Designing a nanobody against a head-tail adaptor protein

How does a binder grip a site made largely of loops, where a greasy methionine, a charged arginine and polar backbone groups lie side by side? That was the chemical problem posed by the head-tail adaptor protein of an Alphaproteobacteria bacterium.

The target sequence was: MTAFSRSVDSLFAKLGVAATFQPRIGMNRAVTLIPKRPDEIIGLRQSDISSEVTLFDLRINEVADPKADDVVIYQGEEYRIIGEPRRDIHRLIWTVEAVKR

The starting nanobody was: QVQLVESGGGLVQAGDSLRLSCAASGLTFSNYDMGWFRQAPGREREFVASINGSGSSAYGTDSVKGRFAISRDNAKNTMYLQMNSLKPEDTAVYYCAALDSSSSSHEPDYWGQGTQVTVSS

In silico complex, binder last:
């Protein structure tokens, strides 16, 4: 286990929130995610309309291959993943963009 | 050799209940998250419900919440689906599926052969 792996474990233990990952094909399973506000990401586009873009950090050891149209169920609401999920340089975290359904 | 064998399907009327069973062999049952899927004629197989290895956490899709309850008995290597208030839309072949609890994949490792549930109006 690397120092980066332990740092990610600690981050998710402190900031993680229970959610459900619903793949388009496959089994729904419980995950721990970190929700992020769009303005916390460098290069983020502004939105001034009622539609919401939410960012979630997911653990790679819980979700190996998230894809567009997979669903995150967070706080009782369904969020559909859009675009291409981004992996961190250490291959420990997926960052996904999602919109409320 | 891993085997998942479903039973308990049949023909019933709308509003009836059925209990499906999935008997598992050839695996350490408590190491597997278990799930139910269903496939209606002409449709893609769809997820219905899942339960983690210990049975402490379960999930069912919105279409079945409040009507179906998934459970497991690890001493008997058996998973169950209690289906109440059945509707014609629930007509399908129901499949048992198993996925290693430690896996980061969400695609099941093993599938049963299925049991037919038919709900007439």
């Amino acid at each position: 286990m690397t120092a980066f792996s332990r740092s990610v474990d600690s981050l998710f233990a402190k900031l993680g929130v229970a959610a459900t990952f619903q793949p388009r094909i496959g089994m729904n399973r419980a995950v721990t995610l970190i929700p992020k506000r769009p303005d916390e990401i460098i290069g983020l586009r502004q939105s001034d309309i009622s539609s919401e873009v939410t960012l979630f950090d997911l653990r790679i050891n819980e979700v190996a291959d998230p894809k567009a149209d997979d669903v995150v169920i967070y706080q009782g609401e369904e969020y559909r993943i859009i675009g291409e999920p981004r992996r961190d340089i250490h291959r420990l975290i997926w960052t996904v963009e999602a919109v409320k359904r | 050799q891993v085997q998942l064998v479903e039973s308990g399907g049949g023909l019933v009327q709308a509003g009836d209940s059925l209990r499906l069973s999935c008997a598992a062999s050839g695996l350490t049952f408590s190491n597997y998250d278990m799930g139910w899927f269903r496939q209606a004629p002409g449709r893609e197989r769809e997820f219905v419900a899942s339960i983690n290895g210990s049975g402490s956490s379960a999930y069912g899709t919105d279409s079945v919440k409040g009507r179906f309850a998934i459970s497991r008995d690890n001493a008997k290597n058996t998973m169950y689906l209690q289906m109440n208030s059945l509707k014609p839309e629930d007509t399908a072949v129901y499949y048992c599926a198993a996925l290693d609890s430690s896996s980061s994949s969400h695609e099941p490792d093993y599938w049963g052969q299925g049991t037919q549930v038919t709900v007439s109006s």

Every structure and effect described here was computed rather than measured. Residues are numbered sequentially along each chain, without an antibody scheme.

At the outset, the binder's framework residues F37 and F47, together with S50 in CDR2 and L99 and H106 in CDR3, surrounded target M27. Target R29 formed a salt bridge with binder D33 and hydrogen bonds with the CDR3 backbone. Every replacement was in the binder, and each mutant was made from and compared with the best design so far, the incumbent.

1. For the D33L, G35T, Y59N mutant, predicted affinity declined sharply. In CDR1, D33 had paired with target R29 and G35 had grazed target M27, while Y59 in CDR2 had rested against target T20, N28 and I73. No reliable pose emerged. Losing the salt bridge was a plausible cause, but the replacements could not be judged separately.

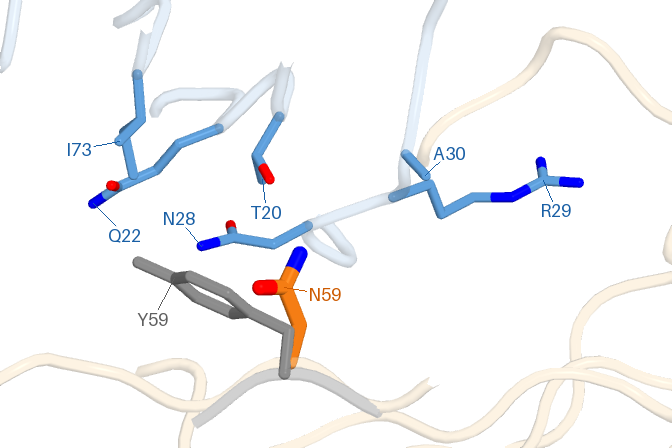
Y59N laid onto the incumbent's pose, with the old side chain gray, the new one orange, and target residues including T20, N28 and I73 blue. Here and below, any dashes link polar atoms that lie close in one sampled model; some don't hold up in repeat predictions, and the text doesn't count them.

2. When H106D was made, the nanobody was predicted to bind far worse. The histidine had nestled among target F21, P23, M27, R29 and V63, its backbone hydrogen-bonded to that of M27. The mutant could not be placed with confidence. A short, charged carboxylate probably suited this largely nonpolar niche poorly.

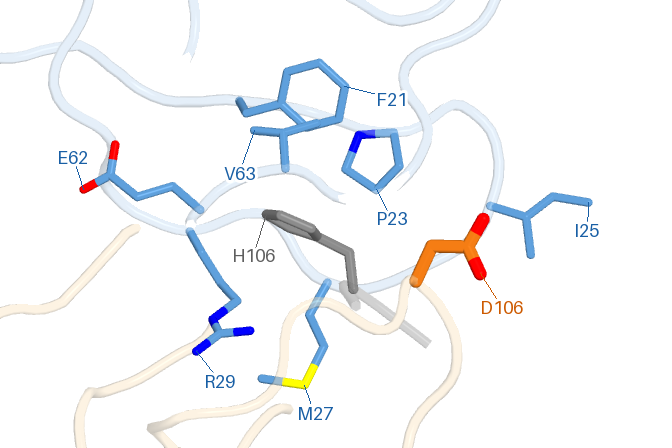
H106D laid onto the incumbent's pose, with target F21, P23, M27, R29 and V63.

3. Introducing P108F brought a large decline in predicted binding. This CDR3 proline had only brushed target G26 and M27, and the mutant had no dependable pose, so contacts explained little. Proline restricts the backbone and may have helped shape the loop.

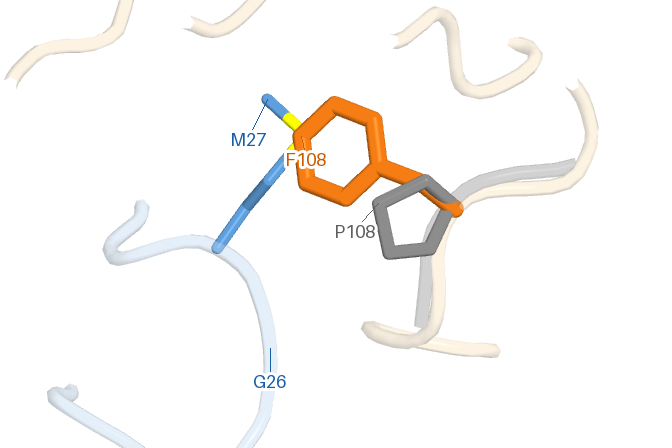
P108F overlaid on the incumbent's pose, beside target G26 and M27.

4. With S104Q, the consequence was that predicted binding worsened. The CDR3 serine had lain against target N61, E62 and A64, with a hydrogen bond joining its backbone to that of A64. The new pose was uncertain, but glutamine may have been too long for such a close approach.

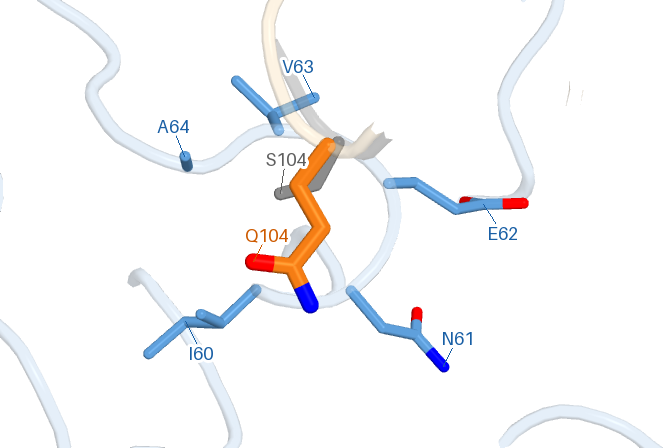
S104Q beside the target stretch from I60 to A64.

5. For the L99A mutant, computed affinity fell steeply. Leucine had touched both M27 and R29 of the target. No convincing complex was found with alanine, which presumably could not reach far enough to cover the methionine and the arginine's hydrocarbon stem.

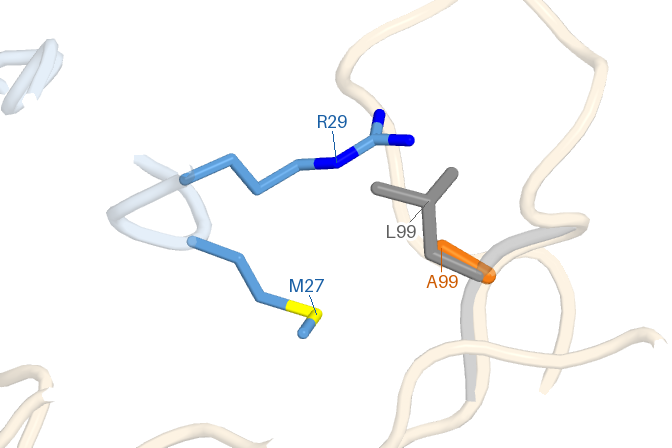
L99A laid onto the incumbent's pose, with target M27 and R29.

6. When Y59V was made, the nanobody was predicted to bind far better. Valine kept the contacts with target T20 and N28 and gave up I73. Elsewhere, binder H106 gained hydrogen bonds to the backbone of target M27 and E62 while losing touch with V63. Removing the bulky ring may have let the whole nanobody settle differently. This mutant became the incumbent.

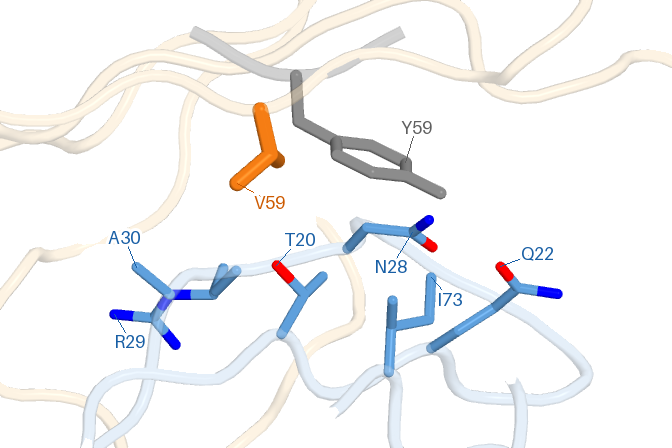
Y59V with target T20, N28 and I73 among the surrounding residues.

7. Introducing V59Y, L99K and H106S gave a large drop in predicted binding. Together they restored the tyrosine, put a positive charge where leucine had met target M27 and R29, and removed the ring beside target F21 and P23. Each could have hurt, and there was no trustworthy pose to examine.

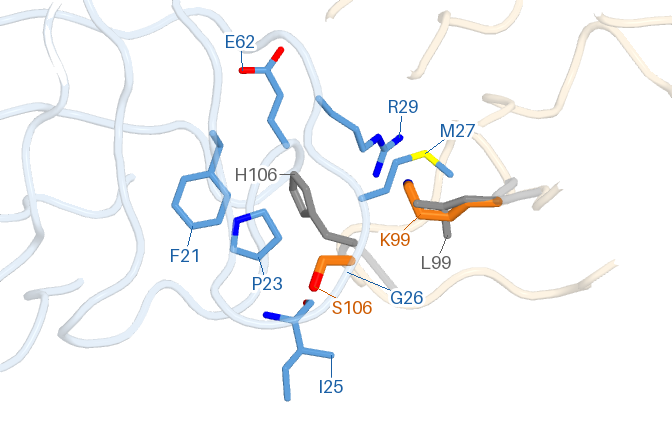
H106S and L99K overlaid on the incumbent's pose, with target F21, P23, M27 and R29.

8. In the case of L99F, modelled binding worsened greatly. Phenylalanine preserved the hydrophobic character next to target M27 and R29, yet no reliable pose resulted. Taken with the alanine result, this suggested that size and shape mattered here, and that a rigid ring was too much.

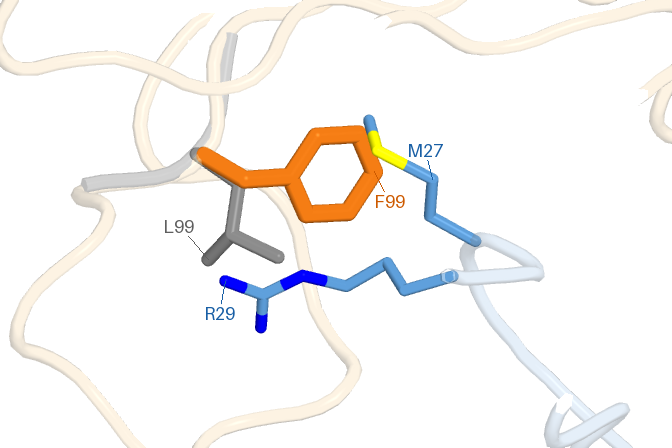
L99F laid onto the incumbent's pose, next to target M27 and R29.

9. For the P108E mutant, expected affinity declined sharply. Proline had made only glancing contact with target M27, and the new complex was uncertain. Since both an aromatic and an acidic replacement had fared badly, the likelier explanation was the loss of proline's backbone constraint.

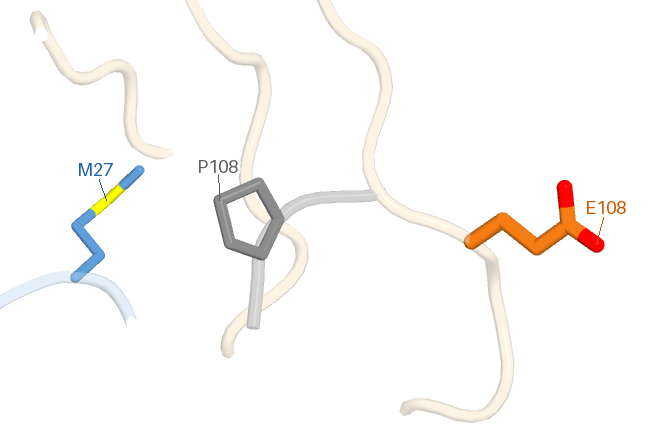
P108E overlaid on the incumbent's pose, near target M27.

10. When S105W was made, the nanobody was predicted to bind much worse. This CDR3 serine had hydrogen-bonded to target R29 through its backbone. Tryptophan could in principle have done the same, but no credible pose emerged, perhaps because its large ring crowded the loop.

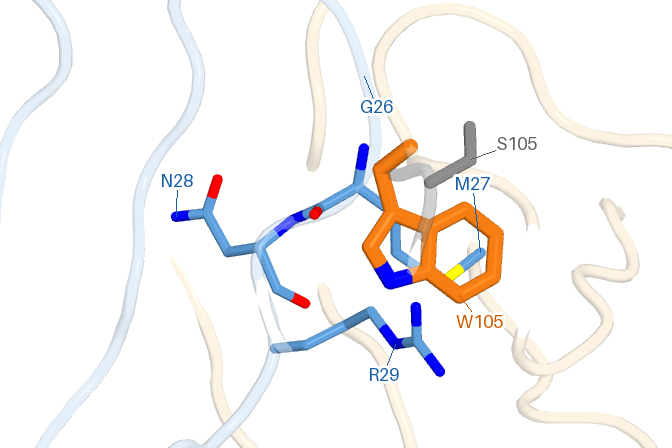
S105W laid onto the incumbent's pose, alongside target G26, M27, N28 and R29.

11. Introducing S50N, V59I and S104V produced a decline in predicted binding. N50 kept the hydrogen bond to the backbone of target N28 and added packing against that residue, while I59 extended to target R29. V104 retained the backbone bond with target A64, but lost the contact with target E62 and a hydrogen bond that the incumbent's serine had made to the backbone of target I60. Elsewhere, binder E44 gained a salt bridge with target R24, and binder P108 closed on target M27 as F47 left it. Target R29 lost its bonds to the backbone of binder S101 and S105 and found that of D100. The rearrangement apparently cost more than the new contacts repaid.

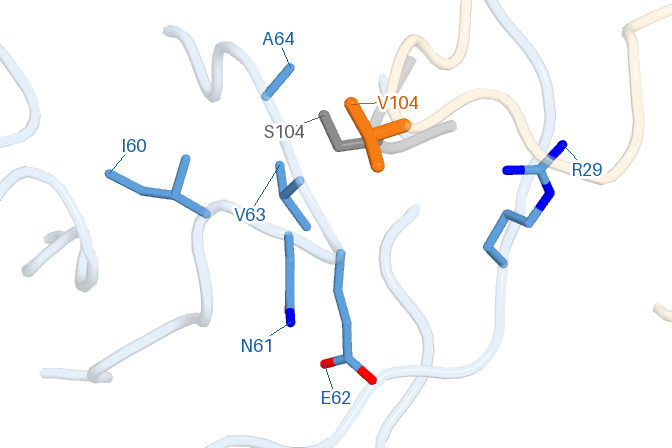
S104V with target R29, I60, N61, E62 and A64.

12. With L99I, D100Q and S104A, the consequence was that predicted binding improved. Isoleucine preserved the contacts with target M27 and R29, and Q100, like the aspartate before it, only skimmed R29. Alanine gave up the hydrogen bond to target I60 but kept serine's other contacts and added target V63. A snugger fit there may have helped, although none of these CDR3 replacements was tested alone. All three joined V59 in the new incumbent.

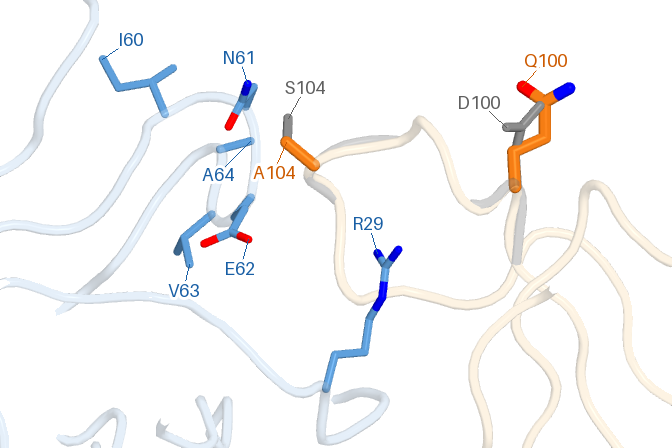
S104A and D100Q with target R29 and the stretch from I60 to A64.

13. For the S57L, S101Q, H106Y mutant, predicted affinity dropped steeply. L57 in CDR2 made firmer contact with target A30, and Q101 kept its backbone bond to target R29. Tyrosine retained target F21, P23 and the backbone pairing with M27, but traded contact with R29 for V63. Its side chain bonded to the target backbone at A64 and D65, whereas histidine's had bonded at M27 and E62. That redirection was a plausible, though unisolated, cause.

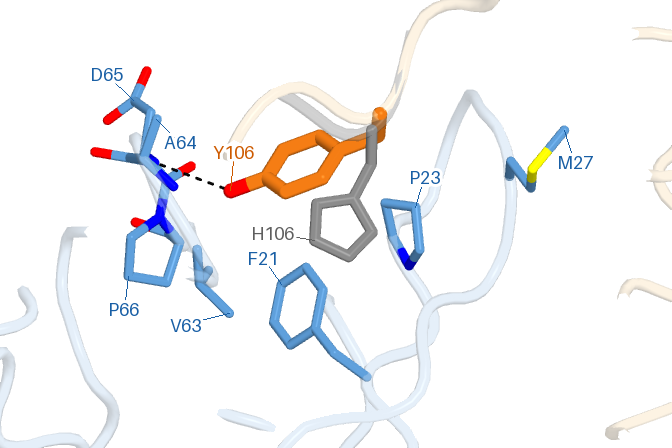
H106Y with target F21, P23, M27, V63, A64 and D65.

14. When S50K was made, the nanobody was expected to bind far worse. Serine had sat against target M27 and hydrogen-bonded to the backbone of N28. The lysine mutant could not be positioned reliably, and its long, charged side chain probably lacked room there.

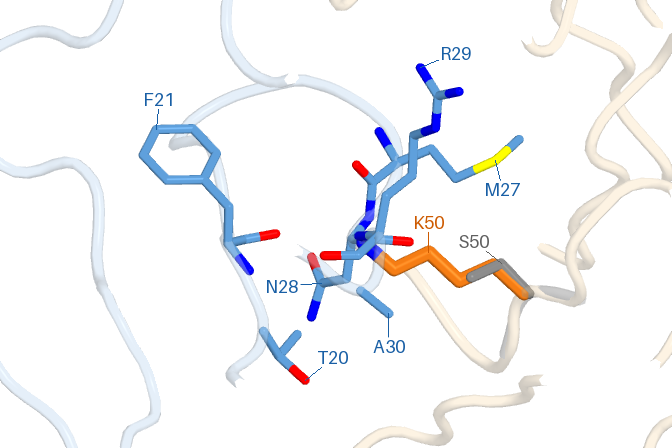
S50K overlaid on the incumbent's pose, with target M27, N28 and R29.

15. Introducing M34Y, A97L and S102T led to a large loss in computed binding. Binder M34 in CDR1 and A97 in CDR3 had scarcely reached target M27, and S102 had grazed target N61. Those faint contacts did not explain the result, and the new pose was uncertain. Added bulk may have disturbed the nanobody's own packing.

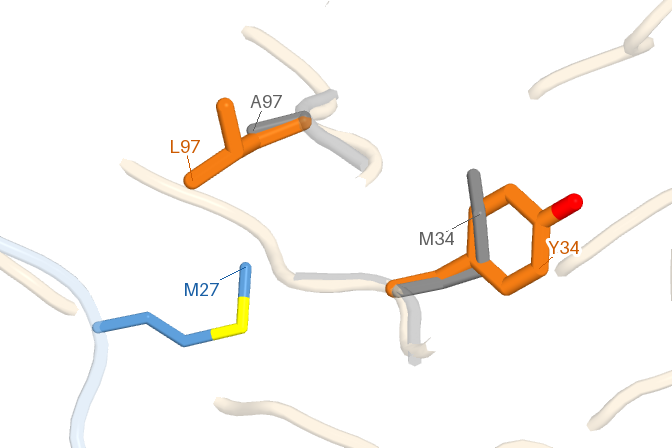
A97L and M34Y laid onto the incumbent's pose, near target M27.

16. In the case of G35V, S102H and A104H, predicted binding worsened greatly. G35 and S102 had lightly touched target M27 and N61, respectively, while A104 had fitted against the target loop from N61 to A64. No dependable pose emerged. Every replacement added volume, which suggested crowding without showing where.

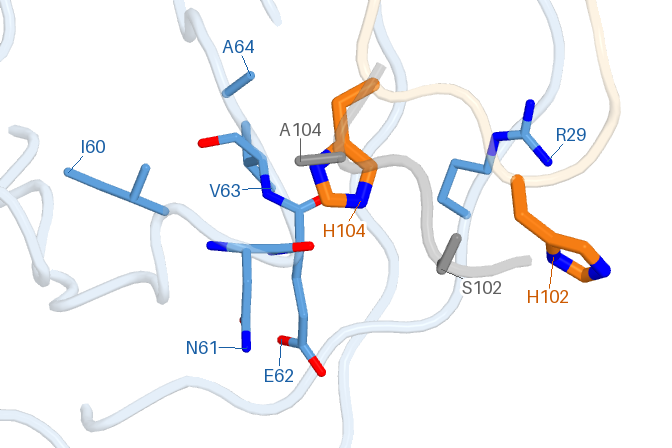
A104H and S102H with target R29 and residues I60 to A64.

17. For the A97V, H106T, P108R mutant, modelled affinity declined sharply. A97 and P108 had been at the fringe of target M27, whereas H106 had leaned on target F21, P23 and R29 and bonded to the target backbone. The mutant had no reliable pose. Replacing either the histidine or the proline alone had already been costly, so both losses may have contributed.

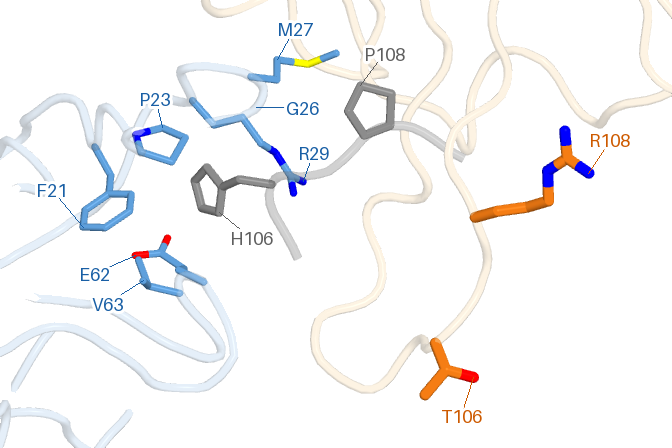
H106T and P108R overlaid on the incumbent's pose, with target F21, P23, G26, M27 and R29.

The best design was mutant 12, which carried Y59V, L99I, D100Q and S104A. It was predicted to bind far better than the starting nanobody, with moderate confidence in the modelled interface.

Its sequence was: QVQLVESGGGLVQAGDSLRLSCAASGLTFSNYDMGWFRQAPGREREFVASINGSGSSAVGTDSVKGRFAISRDNAKNTMYLQMNSLKPEDTAVYYCAAIQSSSASHEPDYWGQGTQVTVSS

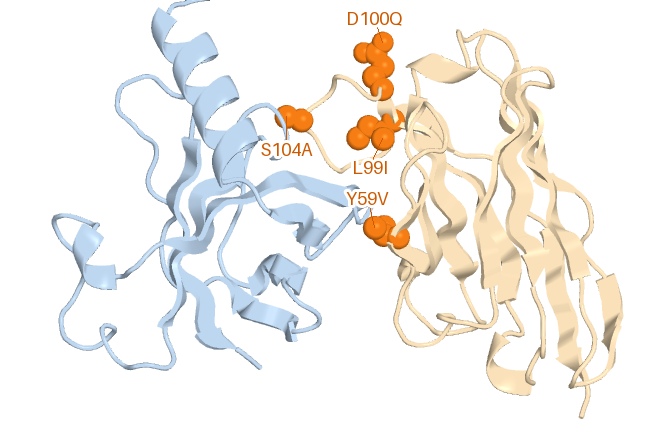
The whole final complex, with the target pale blue, the binder pale orange, and side chains that differ from the start shown as orange spheres.

So what did this target want from a binder? The predictions favored a nonpolar cradle for target M27, built from binder F37, F47 and a branched aliphatic residue, leucine or isoleucine, at 99. Target R29 was held by an acid at binder position 33 and by the backbone of S101, S103 and S105. The roles of the phenylalanines and the acid were read from the structures, since F37 and F47 were never replaced and D33 never alone.

Elsewhere on the binder, the predictions favored histidine at 106, whose ring combined packing with hydrogen bonds to the target backbone, and proline at 108, probably for loop shape. They also favored compact side chains: serine at 50 and 105, alanine or serine at 104, and valine over tyrosine at 59, the only gain traced to a single replacement. They argued against shrinking 99 to alanine or making it aromatic, replacing H106 or P108, and putting long or bulky side chains where small ones lay close to the target's loops.